# Substitutions in a helical minibinder against PhnB

The binder covers a surface formed by β-strands, neighbouring loops and the C-terminal helix of a Burkholderiaceae PhnB protein, annotated as a putative DNA-binding 3-demethylubiquinone-9 3-methyltransferase domain protein. The strands and loops present aliphatic, aromatic and polar side chains, and the helix carries glutamates.

Target sequence: MQLDTYLFYHGDCADALALYQAAFGAQIHTLVRFRDTPDAANVPPEWHDKVMHGVFSVGPNAIMVSDGQFGQPRREYSGFTLSIAADDAASGERVFTTLSDGGDILTPWQSTFFTQGFGMVKDRFGVPWLINVVHPEEAAAA

Starting binder, 69 residues: QDYASMSEEELFDESIKLQKAFLEAVKSASPEERKELAKKAAKTLAEIGKFSEAAFPLNQEFLKYLFKQ

Co-folded model of the target and the binder:
């Protein structure tokens, strides 16, 4: 038995994957477009390049993605966030800034006495992200 | 401290001020006192988090840090 995350986009999944590659070096393991399926002849031409199924990873965890089916309305995500633990403040800020392009900032990127960096943003596809720089010695800073 | 009447910016600044005060108190506290201070911090920051979208995630992250002290 295995639990996985599945994110649904609305025709822009490939653009989201490009954003994640740029932001944090997401590794693409699987990418199947509707043109590459046995049922491609029944798919409208404008949907042929859309993502039927994809898988990316950051570190040990994989996330499944898809554009779903054509004609479906875009849904908003709420009540959860994807969390990125960045290795240092510079990379964390770069990840946050890249993900925030065209999106909605919930908690502005900031450092404080207990973290070298923290921010929360909904990317332009509606996916909520939390970025934190966690380092033991920084926890003692005043 | 009527948080319902504060702006988002005021609530955010108040959260940071309280976080610093609680951490300072924990640093000088006995192990027994630390547990009580951490519980008090959680209750106090939860009240602010009800009124600020931006402060709530940061307060949660601070509480995770504080409970590890």
């Amino acid at each position: 038995m295995q639990l996985d995350t599945y994110l649904f986009y609305h025709g822009d999944c490939a653009d989201a994957l490009a954003l994640y590659q740029a932001a944090f070096g997401a590794q693409i393991h699987t990418l199947v477009r509707f043109r590459d399926t046995p049922d491609a002849a029944n798919v409208p031409p404008e949907w042929h390049d859309k993502v039927m199924h994809g898988v990316f990873s950051v570190g040990p965890n994989a996330i499944m993605v898809s554009d779903g089916q054509f004609g479906q309305p875009r849904r908003e995500y709420s009540g959860f966030t994807l969390s990125i633990a960045a290795d240092d403040a510079a990379s964390g800020e770069r990840v946050f800034t890249t993900l925030s392009d065209g999106g909605d900032i919930l908690t502005p990127w900031q450092s404080t006495f207990f973290t070298q960096g923290f921010g929360m943003v909904k990317d332009r596809f509606g996916v909520p992200w939390l970025i934190n720089v966690v380092h033991p010695e920084e926890a003692a800073a005043a | 401290q009527d948080y319902a009447s504060m702006s988002e910016e005021e609530l955010f600044d108040e959260s940071i001020k309280l976080q610093k005060a609680f951490l300072e108190a924990v640093k000088s506290a006995s192990p027994e006192e630390r547990k009580e201070l951490a519980k008090k911090a959680a209750k106090t920051l939860a009240e602010i988090g009800k009124f600020s979208e931006a402060a709530f995630p940061l307060n949660q992250e601070f509480l995770k840090y504080l409970f590890k002290q």

All structures and binding outcomes here come from computational prediction, and none is an experimental measurement. Each step applies substitutions to the template, meaning the best design so far, and is compared with it. Residues belong to the binder unless identified as the target's. The starting design, which the model cannot place confidently on the target, is the first template.

## Step 1: Leu58 to Gln, Glu61 to Gln and Tyr65 to Met

The variant ranks worse than the template. These substitutions in helix 3 make a hydrophobic side chain polar, neutralize an acid and remove an aromatic ring. Neither design has a reliable placement, so contacts cannot explain the difference.

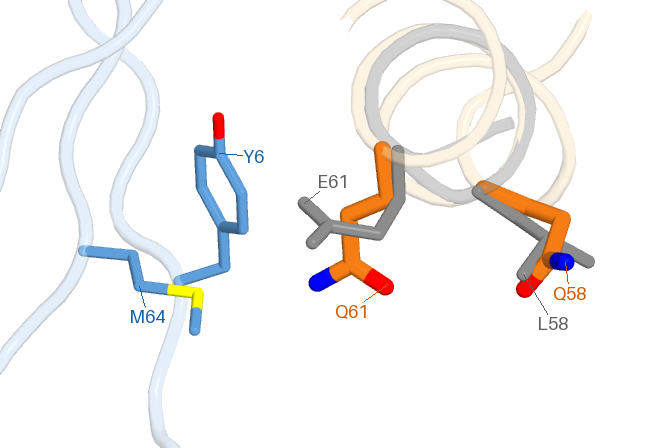
Leu58 to Gln and Glu61 to Gln near target Tyr6 and Met64, with the old binder laid onto the new pose, old side chains gray, new ones orange and target residues blue. These views use one predicted model apiece and draw its polar contacts as dashes; the discussion ignores those that don't recur across predictions.

## Step 2: Phe62 to Val and Tyr65 to Arg

This pair gives a poorer predicted binder. Helix 3 trades its aromatic rings for a small branched side chain and a positive charge. The loss of flat hydrophobic surface may matter, but the binding mode remains uncertain.

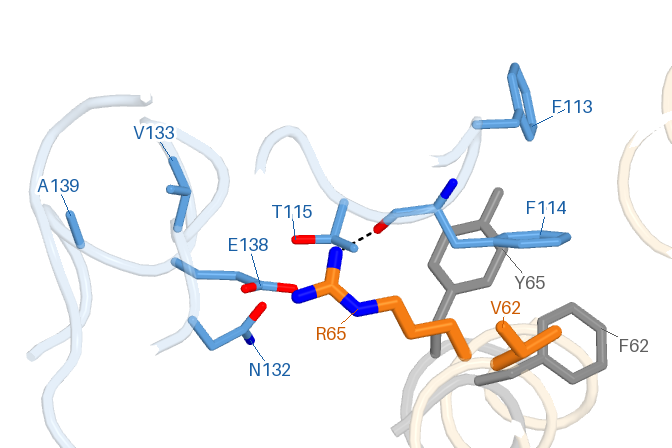
Phe62 to Val and Tyr65 to Arg, with target residues including Phe113, Phe114 and Glu138.

## Step 3: Glu61 to Ala and Tyr65 to Thr

By the model, this variant is less likely to bind. Both helix 3 side chains shrink, removing a carboxylate and a ring. No dependable pose emerges from which to infer a cause.

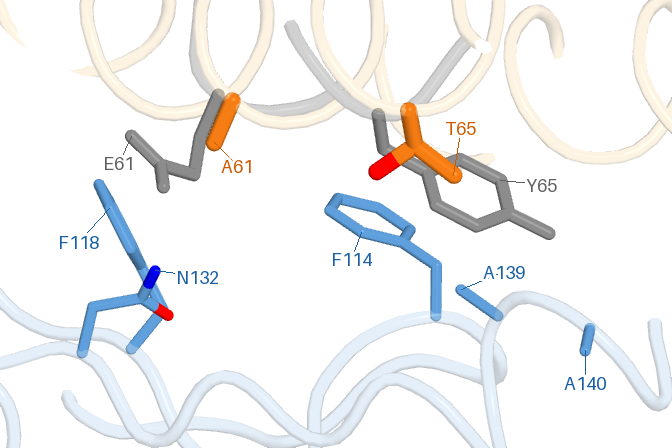
Glu61 to Ala and Tyr65 to Thr, with target residues including Phe114, Phe118 and Asn132.

## Step 4: Phe12 to Met and Leu58 to Tyr

Together, these substitutions are expected to hurt. Helix 1 loses an aromatic ring while helix 3 gains a bulky one bearing a hydroxyl. The placement is still unresolved, leaving the result unexplained.

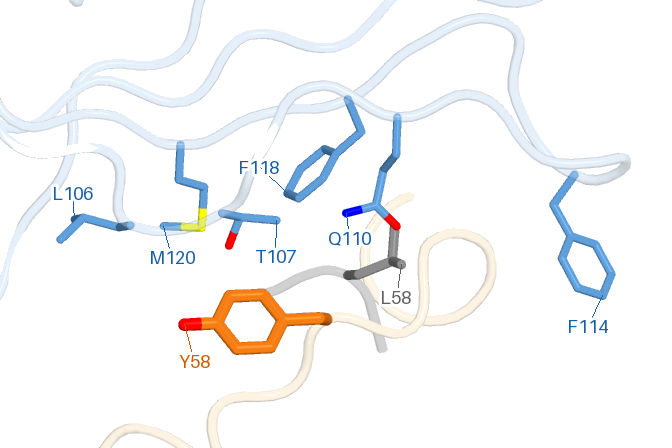
Leu58 to Tyr, with target residues including Phe114, Phe118 and Met120.

## Step 5: Gln19 to Leu and Lys20 to Val

The design ranks worse, and the starting sequence remains the template. Making these adjacent helix 1 positions hydrophobic is not enough to settle the binder on the target.

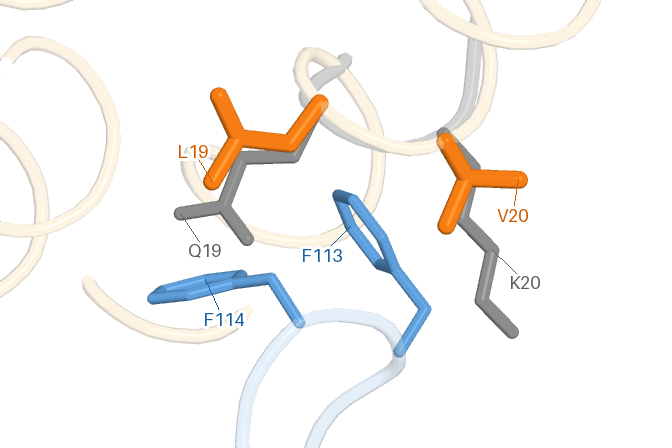
Gln19 to Leu and Lys20 to Val, with target Phe113 and Phe114.

## Step 6: Ala54 to Val and Pro57 to Ala

The result is a better predicted binder and becomes the template. A confident pose now appears, with helix 3 against the target's strands. Val54 rests on target Leu106, Thr107 and Met120, and Ala57 also meets Met120.

Valine offers this largely nonpolar patch more surface than alanine does. Replacing proline restores a backbone amide hydrogen and may make the helix more regular. Either effect could contribute, since the substitutions arrive together.

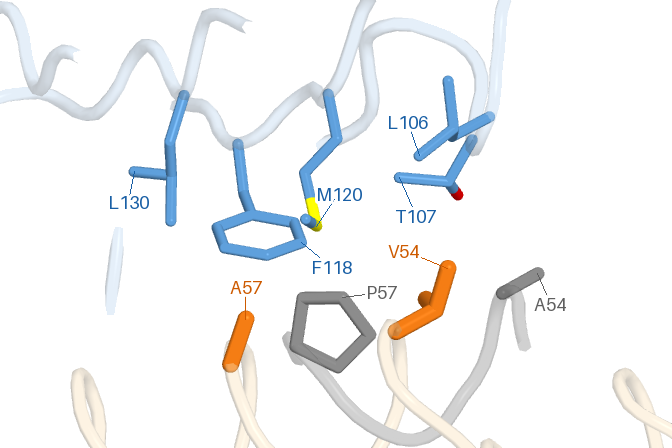
Ala54 to Val and Pro57 to Ala, with target residues including Leu106, Thr107 and Met120.

## Step 7: Ala38 to Ile and Glu61 to Asp

The model rates this variant more likely to bind, and both substitutions carry forward. Position 38, in helix 2, has no lasting contact with the target before or after.

Glu61 lies against target Phe114, Phe118, Leu130 and Asn132 and hydrogen-bonds to Asn132. The shorter Asp61 retains that bond and the Phe114 contact. It may benefit from keeping its charge away from the hydrophobic strand residues, although Ile38 could instead act through the binder's fold.

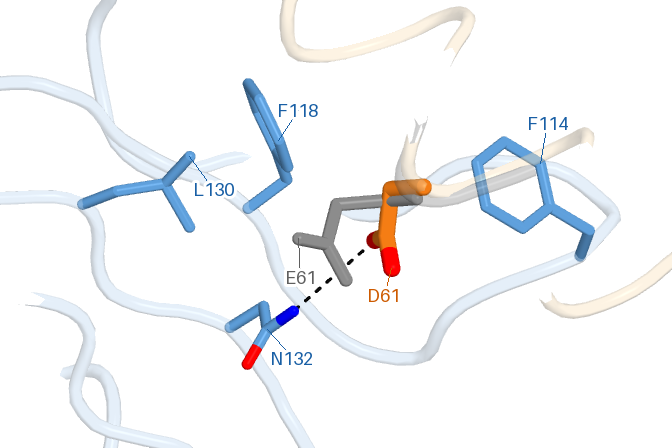
Glu61 to Asp, with target Phe114, Phe118, Leu130 and Asn132.

## Step 8: Gln19 to Met, Leu58 to Ser and Gln69 to Leu

This combination ranks far worse, and the model can no longer place the binder reliably. In the template, Gln19 touches target Phe113, Leu58 sits against target Phe114 and Phe118, and the terminal Gln69 makes no stable contact. Small, polar serine is a poor replacement for leucine between aromatic rings, making it a plausible but unproven cause.

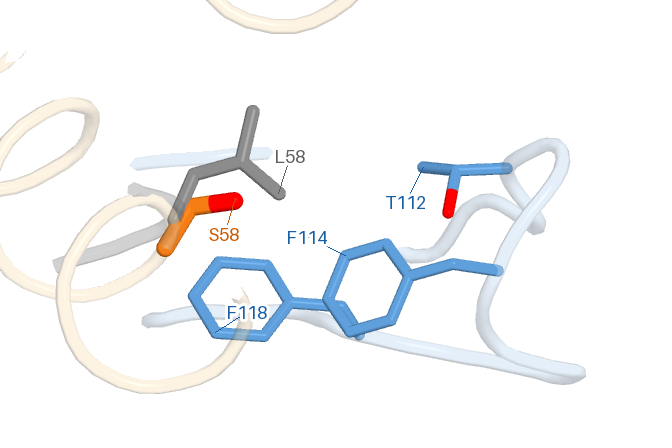
Leu58 to Ser, with target Thr112, Phe114 and Phe118.

## Step 9: Val54 to Pro and Asp61 to Glu

These substitutions are expected to hurt. Pro54 only grazes target Leu106, Thr107 and Met120, where valine fits closely. Glu61 keeps the bond to target Asn132 and reaches back toward Phe118 and Leu130.

Elsewhere, Phe12 picks up target Thr107, while Ile16 leaves target Thr112 and Tyr65 leaves target His135. The pattern suggests a shifted, less favorable seating of the binder.

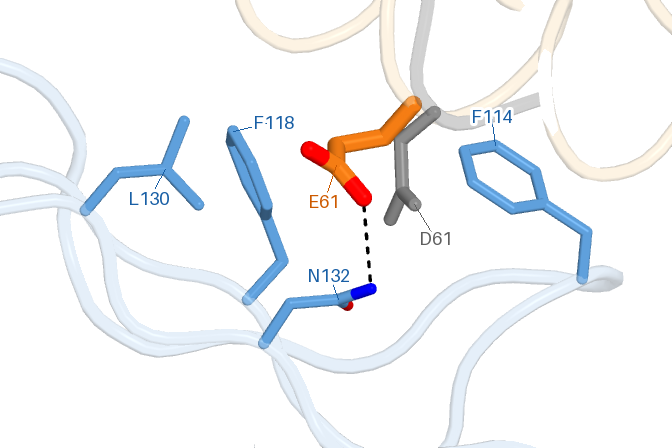
Asp61 to Glu, with target Phe114, Phe118, Leu130 and Asn132.

## Step 10: Leu23 to Met and Tyr65 to Ile

The variant is a poorer predicted binder. In helix 1, Met23 merely brushes target Phe113, which leucine contacts firmly. Ile65 keeps tyrosine's partners, target Phe114 and His135, but lacks a flat ring to lay against them. Either change could loosen the fit.

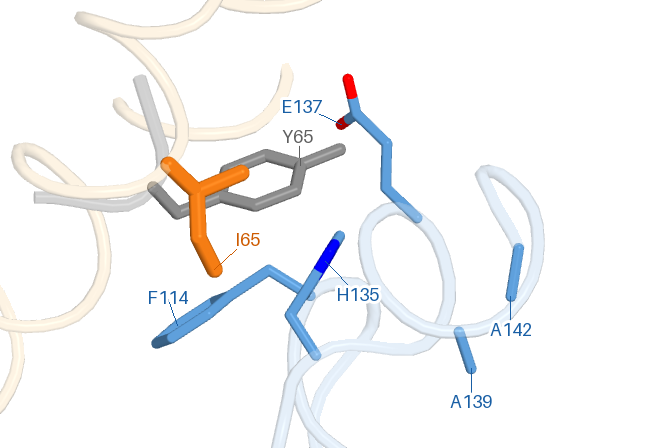
Tyr65 to Ile, with target residues including Phe114 and His135.

## Step 11: Ser5 to Lys, Phe67 to Lys and Lys68 to Trp

This design ranks better and becomes the template. Position 5, in a loop, and position 67, in helix 3, remain outside the interface. Lys68 also lacks a steady partner, whereas Trp68 lies along Glu137, Glu138 and Ala141 of the target's helix.

The broad indole can cover alanine and the aliphatic parts of the glutamates. This extension of the interface is the most evident explanation, though the new lysines may also contribute by adding positive charge.

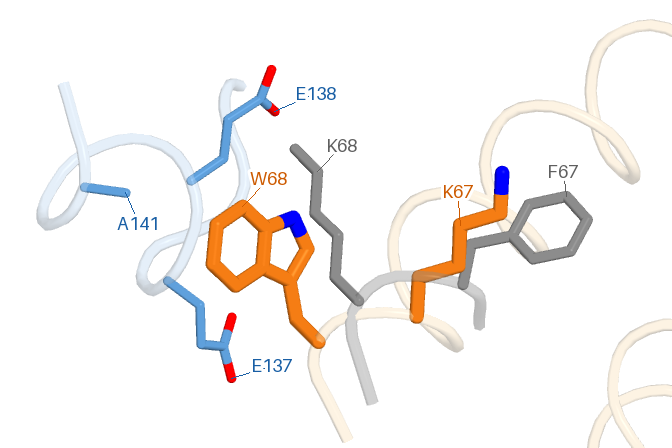
Phe67 to Lys and Lys68 to Trp, with target Glu137, Glu138 and Ala141.

## Step 12: Gln19 to Met and Leu58 to Thr

By the model, binding becomes far less likely, and the pose turns uncertain. In the template, Gln19 now spans target Phe113 and Phe114, while Leu58 contacts target Phe114 and Phe118. Threonine is shorter and more polar than leucine and probably fills that space poorly. As in step 8, however, Met19 is also present, so their effects cannot be separated.

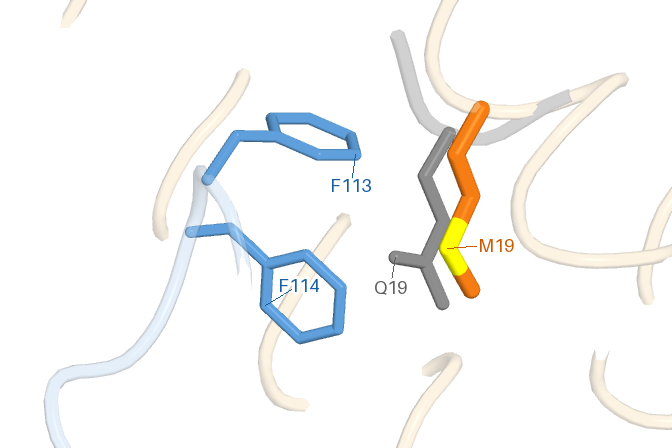
Gln19 to Met, with target Phe113 and Phe114.

## Step 13: Arg34 to Lys and Phe56 to Thr

The pair is expected to help and is retained. Neither position 34 in helix 2 nor position 56 in helix 3 engages the target in either design, and Gln69 loses a hydrogen bond to target Glu137. The contacts do not account for the improvement, which may arise within the binder.

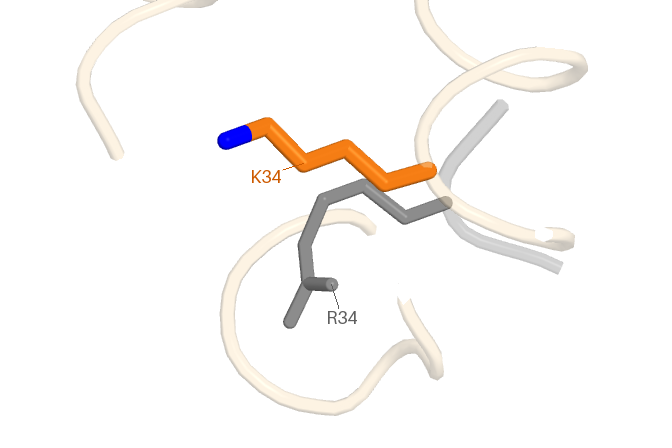
Arg34 to Lys, with no target residue close enough to be drawn.

## Step 14: Asp61 to Glu and Trp68 to Arg

The variant ranks worse. In the template, Asp61 now hydrogen-bonds to target His135 as well as Asn132, including a backbone bond with His135. Glu61 keeps the Asn132 bond and adds target Phe118, but loses His135 and comes near the like charge of target Glu138.

Arg68 gives up tryptophan's contact with target Ala141, while forming a salt bridge to Glu138 and a hydrogen bond to His135. These polar gains apparently do not offset the losses, which also include Gln19 against target Phe114 and Tyr65 against target His135.

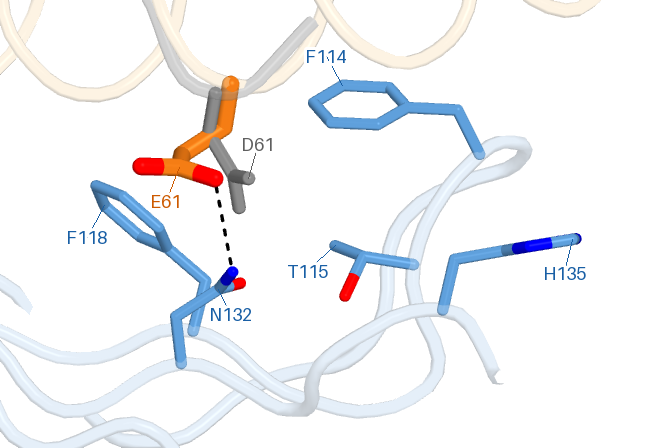
Asp61 to Glu, with target residues including Phe114, Asn132 and His135.

## Step 15: Gln19 to Val and Asp61 to Ser

The outcome is a far poorer predicted binder with no reliable placement. Valine lacks the reach that lets Gln19 meet target Phe113 and Phe114. Serine is probably too short to reproduce the bonds from Asp61 to target Asn132 and His135. Both interface helices may therefore lose support at once.

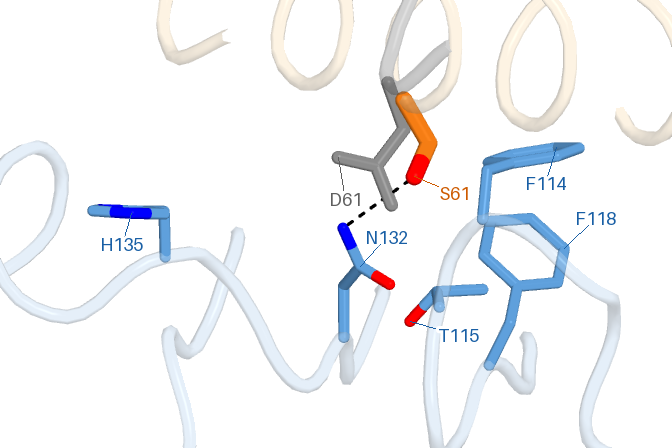
Asp61 to Ser, with target residues including Phe114, Asn132 and His135.

## Step 16: Leu18 to Gln, Ala21 to Val and Leu23 to Ala

This variant is more likely to bind, by the model, and replaces the template. All the substitutions lie in helix 1. Positions 18 and 21 stay clear of the target, while Ala23 preserves leucine's contact with target Phe113. A methyl group appears sufficient there, but the unchanged partners offer no clear reason for the gain.

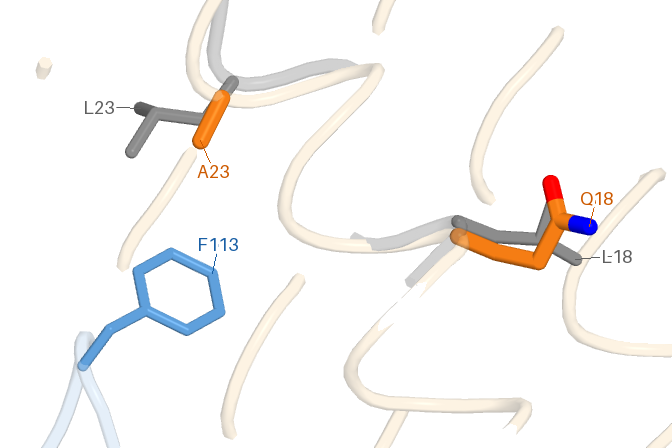
Leu18 to Gln and Leu23 to Ala, with target Phe113.

## Step 17: Leu58 to Lys, Asp61 to Gln and Phe62 to Thr

The design ranks far worse and loses its defined binding mode. In the template, Leu58 and Phe62 together cover target Phe113, Phe114 and Phe118, beside the hydrogen bonds of Asp61. Lysine would bring a charge into this aromatic cluster, threonine removes a ring, and glutamine changes the length and charge of the bonding side chain. Any of these could disrupt the interface.

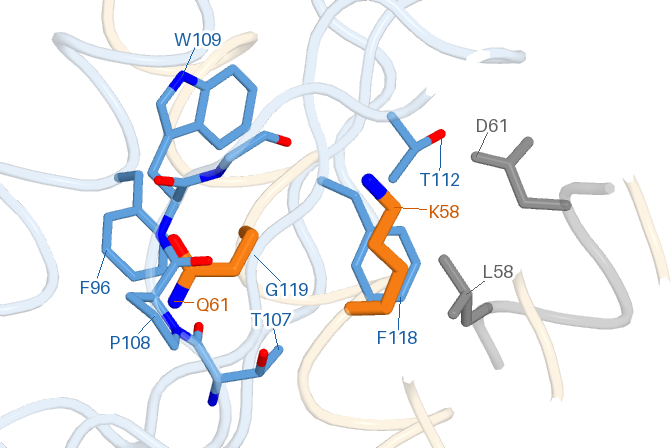
Leu58 to Lys and Asp61 to Gln, with the variant laid onto the earlier design's pose and target residues including Thr107, Thr112 and Phe118.

## Step 18: Gln19 to His and Asp61 to Glu

These substitutions are expected to hurt, and the template stands. His19 keeps glutamine's contacts with target Phe113 and Phe114. Glu61 still bonds to target Asn132, but exchanges Phe114 for Phe118 and loses the His135 bonds. Phe12 also leaves target Thr112, and Ile16 leaves target Phe113.

Every return to Glu61 ranks worse, which suggests that its extra methylene unsettles the fit, although another substitution always accompanies it.

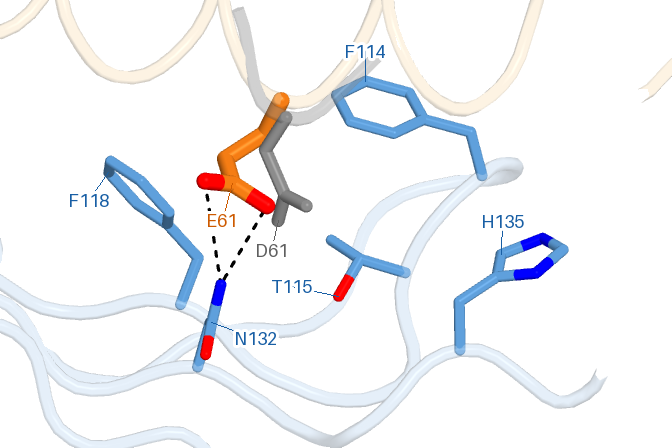
Asp61 to Glu, with target residues including Phe118, Asn132 and His135.

## The final design

The best design is that of step 16, combining the substitutions from steps 6, 7, 11, 13 and 16. It ranks far better than the start, and its predicted interface is confident.

Final binder: QDYAKMSEEELFDESIKQQKVFAEAVKSASPEEKKELIKKAAKTLAEIGKFSEVATALNQDFLKYLKWQ

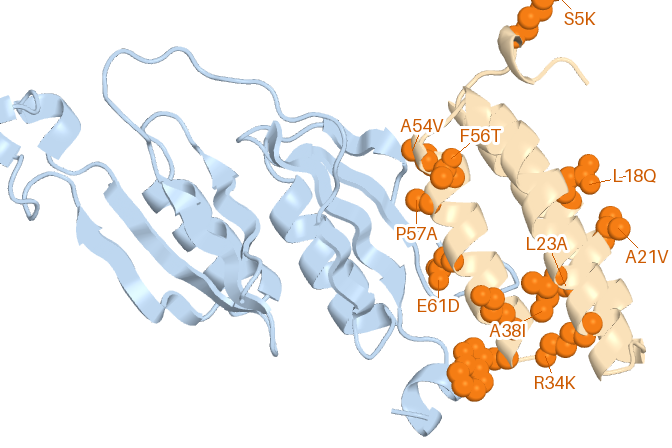
The whole final complex, with the target pale blue, the binder pale orange and side chains that differ from the start shown as orange spheres.

## What the predictions favor on this target

The predictions favor a pair of helices enclosing the target's Phe113 and Phe114 loop. From helix 1, Phe12 covers target Gln110 and Thr112, and Ile16 covers Thr112 and Phe113. Gln19, Lys20 and Ala23 also meet target Phe113, with Gln19 reaching Phe114.

Helix 3 supplies compact hydrophobic side chains, Val54 and Ala57, for the strand surface around target Met120. Larger ones, Leu58, Phe62 and Tyr65, surround target Phe114. A short acid, Asp61, hydrogen-bonds to target Asn132 and His135. At the far end, Lys64 forms a salt bridge with target Glu138, and the broad ring of Trp68 covers the target's helix.

The model disfavors designs with proline at 54 or 57, polar side chains at 58, loss of the rings at 62, 65 or 68, or replacement of Gln19 or Asp61. Because every step combines substitutions, these preferences are inferences, best supported where they recur, as at positions 19, 58, 61 and 65.